# Swapping side chains on a nanobody against an oxidoreductase domain

A proline in a loop near the target's C-terminus offers its rigid ring to a binder, with hydrophobic side chains and several aspartates around it. The target is a pyridine nucleotide-disulphide oxidoreductase dimerisation domain-containing protein from a Gemmatimonadota bacterium, and the binder is a 112-residue nanobody. Nothing here is measured: every structure and outcome is a computed prediction.

Target sequence: MSDRFPVYGLFIDPALGRVGMTEKEAVAKGLNVLTATRRMSQIGRAKEMGETLGFAKLLVDADADTDLILGAAILGPGGDEIVNMLAAFMYSGLPCRRYPKSVLVHPTISELMPWILDSLKPVESSVG

Starting nanobody: EVQLVESGGGLVQAGGSLRLSCVASGITISRKAMAWYRQPPGNERDWVATIGRHRTGYADSVKGRFTVSRDNAKNTLYLQMNSLEPEDTATYYCWDHRNRIWGQGTLVTVSS

Folding the sequences together gives this model.
């Protein structure tokens, strides 16, 4: 079986990048899903650019020892580029806790992807 | 049968602290995604904190003030709440994300 993830970008303003599963797909597969979202208005580099429309959203498998990133969607400046970075990490198979916080270029929007993981919460569609 | 029972709520002055407990039975909570939610009076239930195997997550409104933890030997989830504000007044619920089970809730009232 292939472990390939869908990866694509839409070149709209702001750009959209997507990789991996959507929230609906992951929930439909019965996966135990945590999600984290930041609006671009909450990201310092996006504010510096005046590009505050959009969001960054990550999905994580909450089960067992893997803590793997299942998917992401980035609507905002460089969203297409950021998903290539996330795709590379996801293909490594490393758990999301190994995503470094301290070695990324600053200031950027992409540097905050590991920090977004400090706000993981149960996916809302699974909360009854 | 899985059951979650919260306790530790009460009346506290602003600036004070409380520790909430959620005792689980019928399951082991170790290595599972568990969460705390709260429902302020007249409002919808809001996410507060998540504890997974390796990570914790917090709502922006509680970061730096609240700490989620668990004691595997007692099968108990905790929420340490410091520097309480009147806006923290709510019924607090624990949530077992895997089994989709709520506890019964414990009321926290923060007076000014």
């Amino acid at each position: 079986m292939s472990d390939r993830f869908p990866v694509y970008g839409l070149f709209i303003d702001p750009a959209l990048g997507r990789v991996g599963m959507t929230e609906k797909e992951a929930v439909a597969k019965g996966l135990n899903v945590l999600t984290a979202t930041r609006r671009m208005s909450q990201i310092g580099r996006a504010k510096e650019m005046g590009e505050t429309l959009g969001f960054a959203k990550l999905l994580v498998d909450a089960d067992a020892d893997t803590d793997l990133i299942l998917g992401a969607a980035i609507l905002g400046p460089g969203g297409d580029e950021i998903v290539n970075m996330l795709a590379a990490f996801m293909y490594s198979g490393l758990p999301c806790r190994r995503y470094p916080k301290s070695v990324l270029v600053h200031p950027t929007i992409s540097e905050l992807m590991p920090w977004i993981l400090d706000s993981l919460k149960p996916v809302e569609s699974s909360v009854g | 049968e899985v059951q979650l029972v919260e306790s530790g709520g009460g009346l506290v002055q602003a600036g004070g602290s409380l520790r909430l407990s959620c005792v689980a039975s019928g399951i082991t909570i170790s290595r599972k995604a568990m969460a705390w939610y709260r429902q302020p009076p007249g409002n919808e239930r809001d996410w507060v904190a998540t504890i997974g195997r390796h990570r914790t997550g917090y709502a922006d409104s509680v970061k730096g003030r609240f700490t989620v933890s668990r004691d595997n030997a007692k099968n108990t989830l905790y929420l340490q709440m410091n520097s309480l504000e009147p806006e923290d007044t709510a019924t607090y619920y624990c949530w077992d994300h895997r089994n989709r089970i709520w506890g019964q809730g414990t009321l926290v009232t923060v007076s000014s």

Numbering runs sequentially along each chain and follows no antibody scheme. At the start, that proline, target Pro122, lies against binder Ala35, Tyr37, Trp95 and His97. Each design is made from and compared with the baseline, the best design so far.

## G57R

What, in brief, does G57R do to binding?

Prediction: A large decline. Binder Gly57 in CDR2 grazes target Asp118, Ser119 and Leu120, where a helix gives way to a loop. With arginine, the nanobody has no reliable placement, perhaps because there is little room for a side chain.

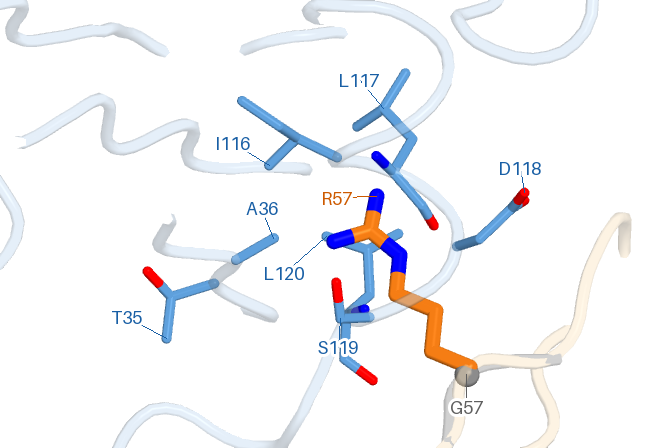
G57R laid onto the earlier pose, with the old residue gray, the new one orange and target residues, including Asp118, Ser119 and Leu120, blue. Dashes in these pictures mark polar contacts in a single prediction; the text goes by what most predictions agree on, which may be fewer bonds.

## H54T

Does H54T leave binding unchanged?

Prediction: No, binding goes down. Binder His54 in CDR2 rests against target Asp67 and Arg97. Threonine may be too short to reach them, although the variant's pose is too uncertain to tell.

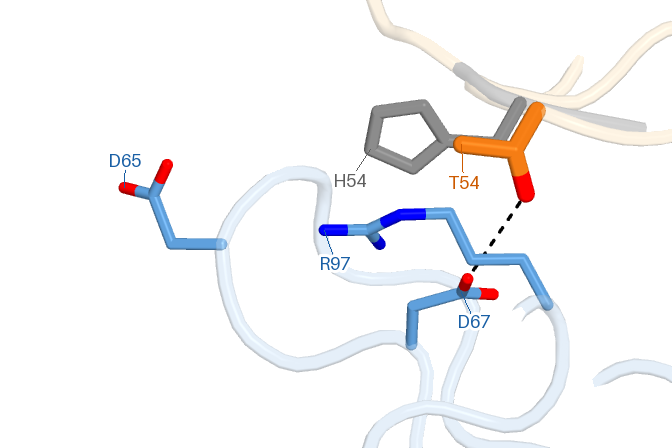
H54T with target Asp65, Asp67 and Arg97.

## R55E

After R55E, does the binder attach better than before?

Prediction: No, it attaches far less well. Binder Arg55 in CDR2 forms a salt bridge with target Asp118, hydrogen-bonds to the Cys96 backbone and leans on Leu117, despite the target's positive Lys101 nearby. Glutamate yields no dependable pose, plausibly because the target's aspartates repel it.

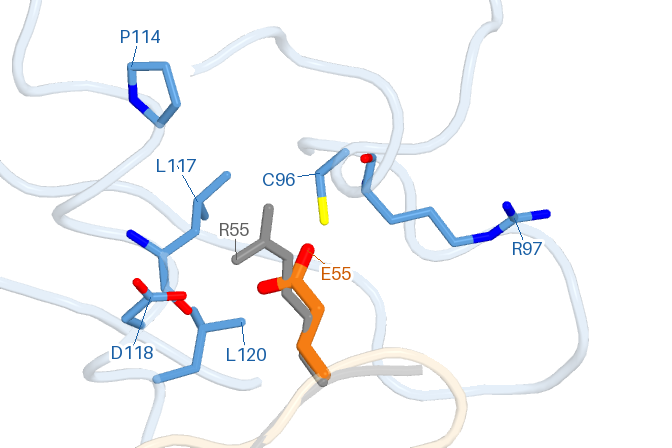
R55E laid onto the earlier pose, with target Cys96, Leu117 and Asp118.

## G57E

Is G57E worth pursuing for binding?

Prediction: No, it binds far worse. Glycine's light touch on target Asp118, Ser119 and Leu120 again gives way to an uncertain pose. Since both charges fare badly at binder position 57, bulk or lost backbone freedom is the likelier cause.

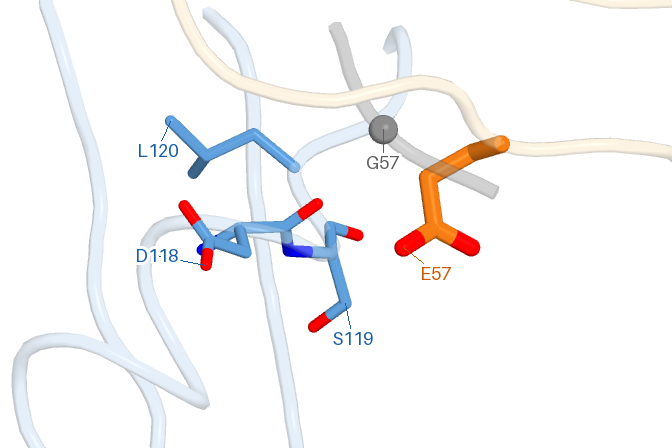
G57E with target Asp118, Ser119 and Leu120.

## R100K

Which verdict describes the effect of R100K on binding?

Prediction: Improvement. Binder Arg100 in CDR3 only brushes target Ser126, whereas lysine settles against it. The smaller charged tip may fit more easily in this setting, though the contact change is modest. R100K joins the baseline.

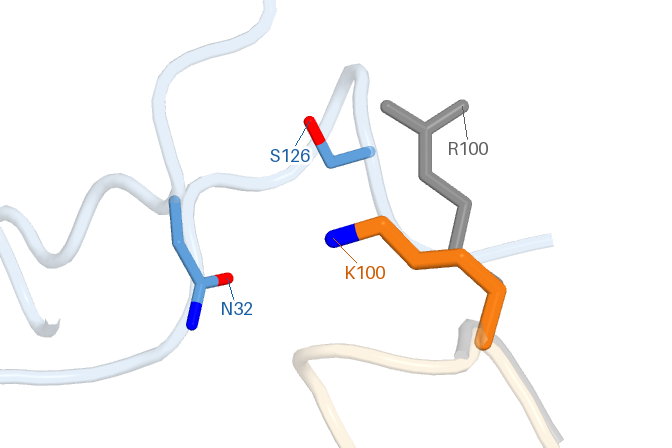
R100K with target Asn32 and Ser126.

## R98N

Is binding the same after R98N?

Prediction: No, it goes down. Binder Arg98 in CDR3 lies against target Asn32, while asparagine hardly reaches that residue or target Asp63. Length and positive charge probably both help in reaching these polar loops, and Arg98 stays.

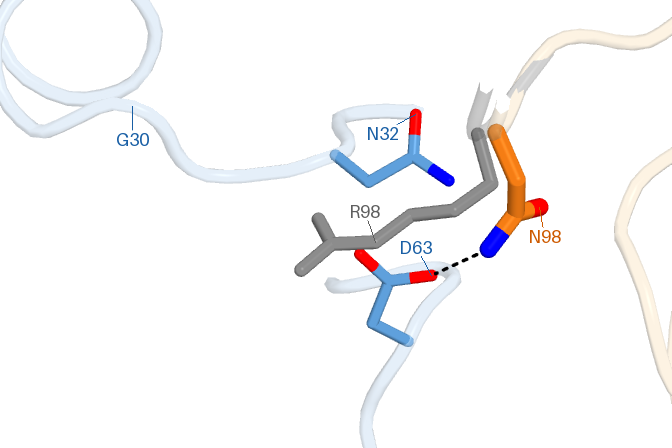
R98N with target Gly30, Asn32 and Asp63.

## A33P and G57I

Does the binder attach better with A33P and G57I together?

Prediction: No, it attaches far less well. In the baseline, binder Ala33 in CDR1 contacts target Leu34, and binder Gly57 skims target Asp118 to Leu120. The double swap cannot be placed reliably. Crowding at 57 would fit the earlier designs, but proline could also distort the backbone, and the effects cannot be separated.

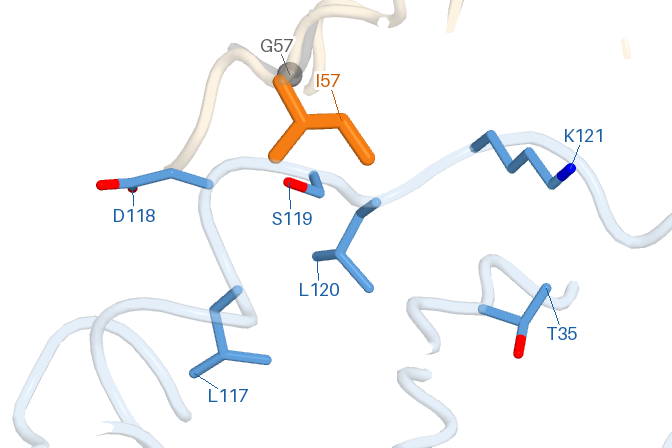
G57I laid onto the earlier pose, with target Asp118, Ser119 and Leu120.

## G52T and R53Y

Is the pairing of G52T and R53Y worth pursuing?

Prediction: Yes, it binds better. In CDR2, binder Gly52 has no steady contact, while threonine lightly touches target Leu34 and Ala62. Binder position 53 trades arginine's salt bridge with target Asp65 for tyrosine's packing against Ala64.

Binder Arg31 and His54 also gain contact with target Ala64, while binder Arg55 leaves target Leu117. The nanobody seems to fit this target loop more closely, though this design alone cannot credit either swap. Both join the baseline.

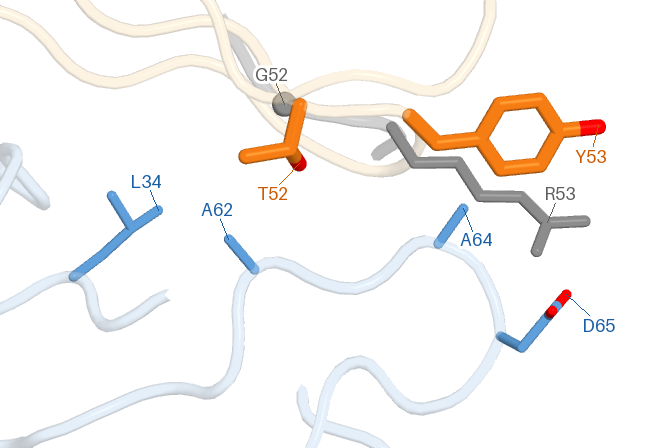
G52T and R53Y with target Leu34, Ala62, Ala64 and Asp65.

## R31W

How would you sum up the effect of R31W on binding?

Prediction: A steep decline. Binder Arg31 in CDR1 rests on target Ala64 and forms a salt bridge with Asp65. Tryptophan keeps no steady contact, and binder His54 also loses target Ala64, although binder Arg55 regains target Leu117. A bulky, neutral ring appears a poor match for this acidic loop.

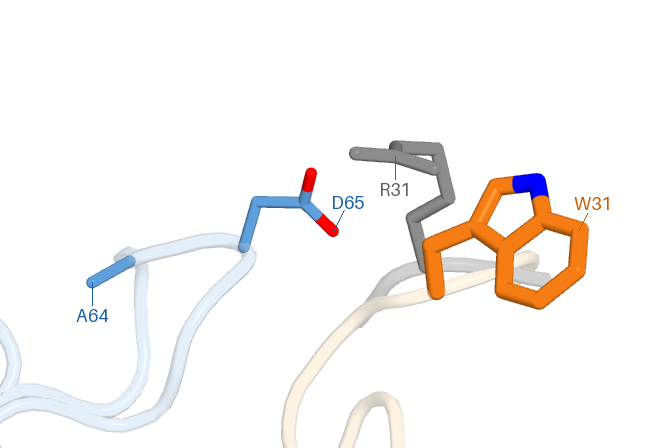
R31W with target Ala64 and Asp65.

## Y53R

Does Y53R leave binding unchanged?

Prediction: Yes, about unchanged. Like tyrosine, binder Arg53 contacts target Ala64, and it restores the salt bridge to Asp65. Binder His54 loses target Ala64, and binder Arg98 exchanges packing against target Asn32 for a salt bridge with Asp63. Because tyrosine is dispensable, the earlier gain probably comes from G52T. The baseline keeps Tyr53.

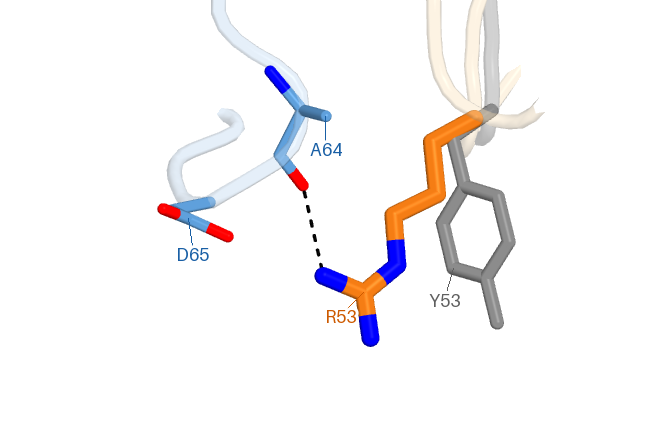
Y53R with target Ala64 and Asp65.

## H97N

Could you say whether the binder attaches better after H97N?

Prediction: Yes, it attaches better. Like histidine, binder Asn97 in CDR3 hydrogen-bonds to target Asn32 and the Val33 backbone and touches Pro122. It gives up packing against Asn32, while binder Arg98 gains a salt bridge with target Asp63. The compact amide may preserve the hydrogen bonds while letting its neighbour settle. H97N joins the baseline.

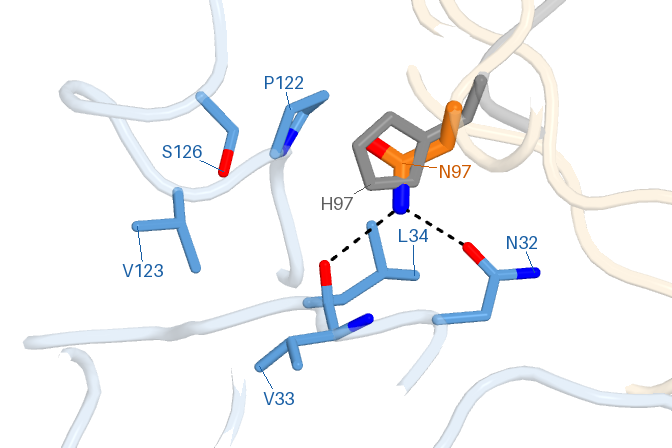
H97N with target Asn32, Val33 and Pro122.

## R55P

Is R55P worth pursuing for binding?

Prediction: No, it binds worse. Binder Arg55 now pairs with target Asp67, and proline has no steady contact. Binder Thr52 gains a hydrogen bond to that aspartate, and binder Thr56 gains packing and a backbone hydrogen bond with target Leu120, but binder Arg31 and His54 lose target Ala64. Proline seems to reshape CDR2 as well as remove a useful charge.

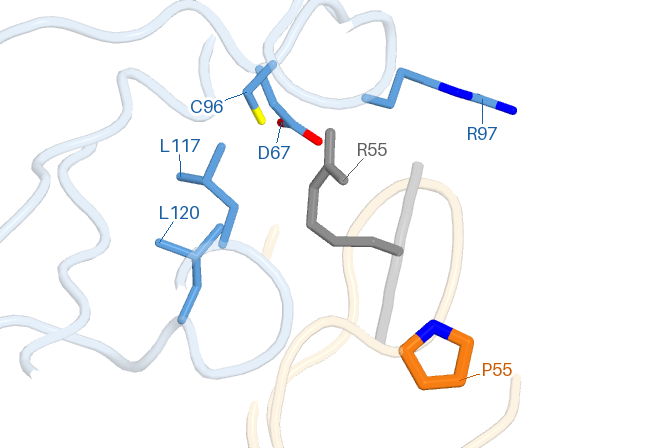
R55P with target Asp67, Arg97 and Leu120.

## T52L

What does T52L do to binding?

Prediction: Decline. Leucine presses against target Leu34 and Ala62, which binder Thr52 only grazes, and binder Ala33 and Thr50 gain packing too. However, binder His54 loses its contacts with target Ala64 and Asp67, and binder Arg55 comes near the like-charged target Lys101. The larger side chain may improve its own packing by displacing the rest of CDR2.

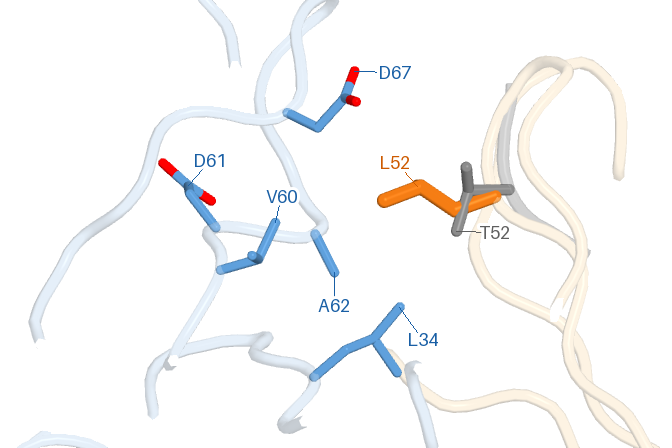
T52L with target Leu34, Ala62 and Asp67.

## Y58Q

Does binding stay the same with Y58Q?

Prediction: Yes, about the same. Binder Tyr58 in CDR2 shares a backbone-to-backbone hydrogen bond with target Asp118, whereas glutamine makes only faint contact. Neither the ring nor that bond appears decisive, and the baseline keeps tyrosine.

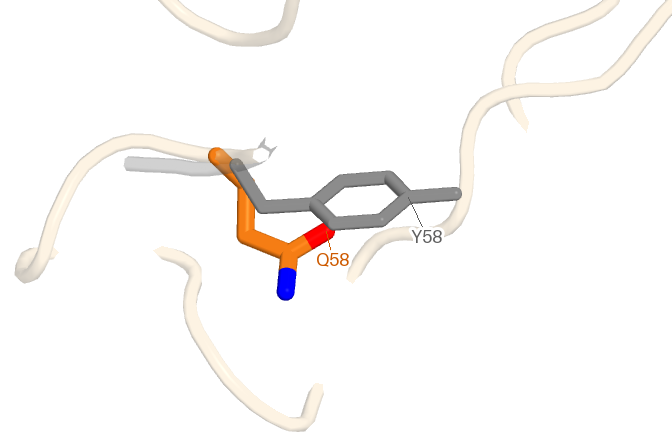
Y58Q, with no target residue near enough to be drawn.

## T56K

After T56K, does the binder attach better?

Prediction: No, about as before. Threonine and lysine at this CDR2 position both just skim target Asp118. No salt bridge forms, which may be why the added charge brings nothing. Binder Thr56 stays.

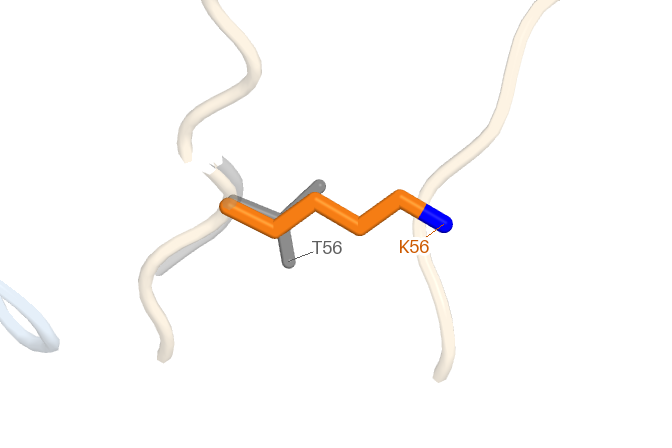
T56K, with no target residue near enough to be drawn.

## R31M

Is R31M worth pursuing for binding?

Prediction: No, it binds worse. Methionine keeps binder Arg31's contact with target Ala64 but cannot form its salt bridge with Asp65, and binder His54 slips off that alanine. Together with R31W, this suggests that a flexible chain does part of the job and the charge does the rest.

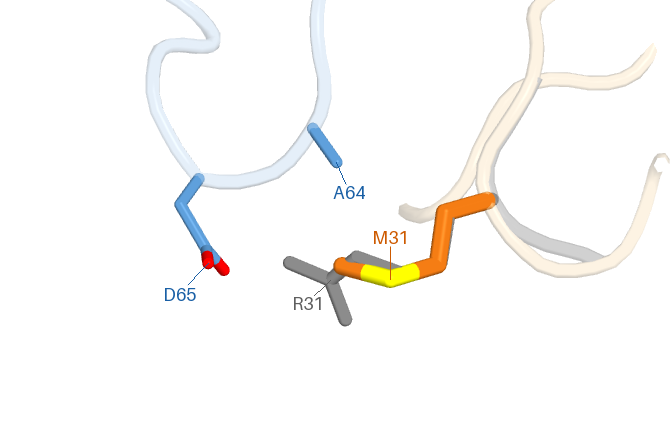
R31M with target Ala64 and Asp65.

## Y58T and N97S

Which word describes the joint effect of Y58T and N97S on binding?

Prediction: Decline. Binder Thr58 lacks the backbone hydrogen bond to target Asp118. Binder Ser97 keeps the bond to target Asn32 but loses the Val33 backbone and Pro122, and binder Thr50 leaves target Leu34. Since Y58Q is tolerated, serine's short reach is the likelier cause, but neither swap is tested alone.

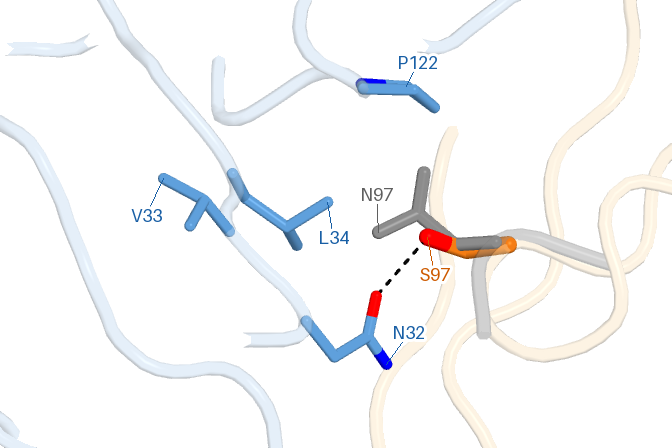
N97S with target Asn32, Val33, Leu34 and Pro122.

## K100R

Does K100R leave binding unchanged?

Prediction: Yes, about unchanged. In this baseline, binder Lys100 only brushes target Ser126, and arginine similarly brushes Ser126 and Val27. Lysine's earlier advantage may depend on the surrounding residues, but these faint contacts do not explain it. Lys100 stays.

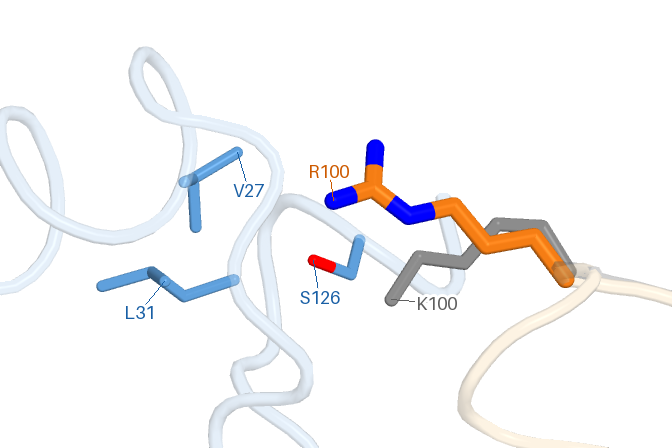
K100R with target Val27, Leu31 and Ser126.

## N97Y

Could you say whether the binder attaches better after N97Y?

Prediction: No, it attaches far less well. Binder Tyr97 spreads over target Asn32, Val33, Leu34, Ala62 and Pro122, keeping the hydrogen bond to the Val33 backbone but losing the one to Asn32. Binder Arg98 loses target Asn32 and its bond to the Gly30 backbone, while binder Lys63 gains a hydrogen bond to target Ser119. The ring probably disrupts polar contacts worth more than the added packing.

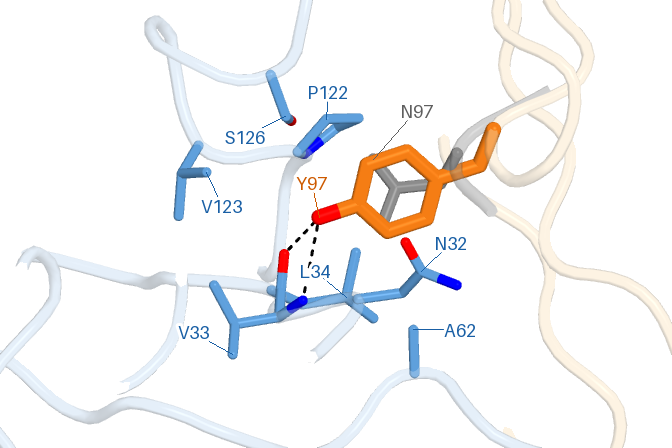
N97Y with target Asn32, Val33, Leu34, Ala62 and Pro122.

## The final design

The best design carries G52T, R53Y, H97N and R100K. It is predicted to bind far better than the starting nanobody, and its interface is modelled with confidence.

Final sequence: EVQLVESGGGLVQAGGSLRLSCVASGITISRKAMAWYRQPPGNERDWVATITYHRTGYADSVKGRFTVSRDNAKNTLYLQMNSLEPEDTATYYCWDNRNKIWGQGTLVTVSS

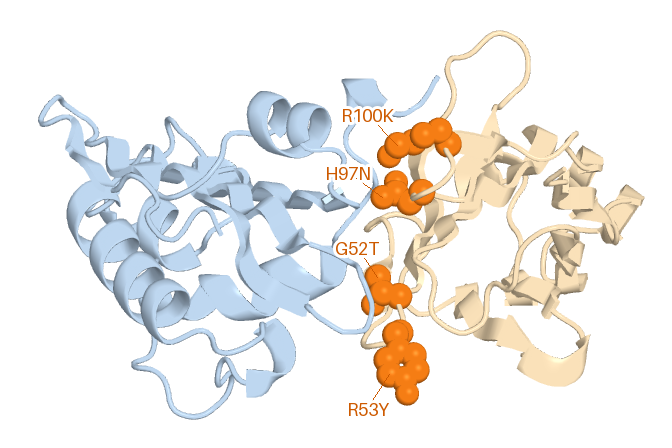
The whole final complex, with the target pale blue, the binder pale orange and the side chains that differ from the start as orange spheres.

## What this target wants from a binder

The modelled interface rests on aromatic residues that no swap tests. Binder Tyr37, Trp95 and Trp102 cover target Pro122 and Val127, and binder Trp47 lies along target Ser119 to Lys121.

Around them, the predictions favor arginine at binder positions 31, 55 and 98, facing target Asp65, Asp67 and Asp63 respectively. In CDR2 they also favor histidine at 54, a modest threonine at 52 and glycine at 57. At binder position 97 they favor asparagine, which reaches both target Asn32 and the Val33 backbone with little bulk. Binder positions 53, 56, 58 and 100 each tolerate an alternative.

The predictions argue against adding a side chain at binder position 57, removing or reversing the charges that face the aspartates, and placing leucine at 52 or tyrosine at 97, where extra packing comes with the loss of neighbouring polar contacts.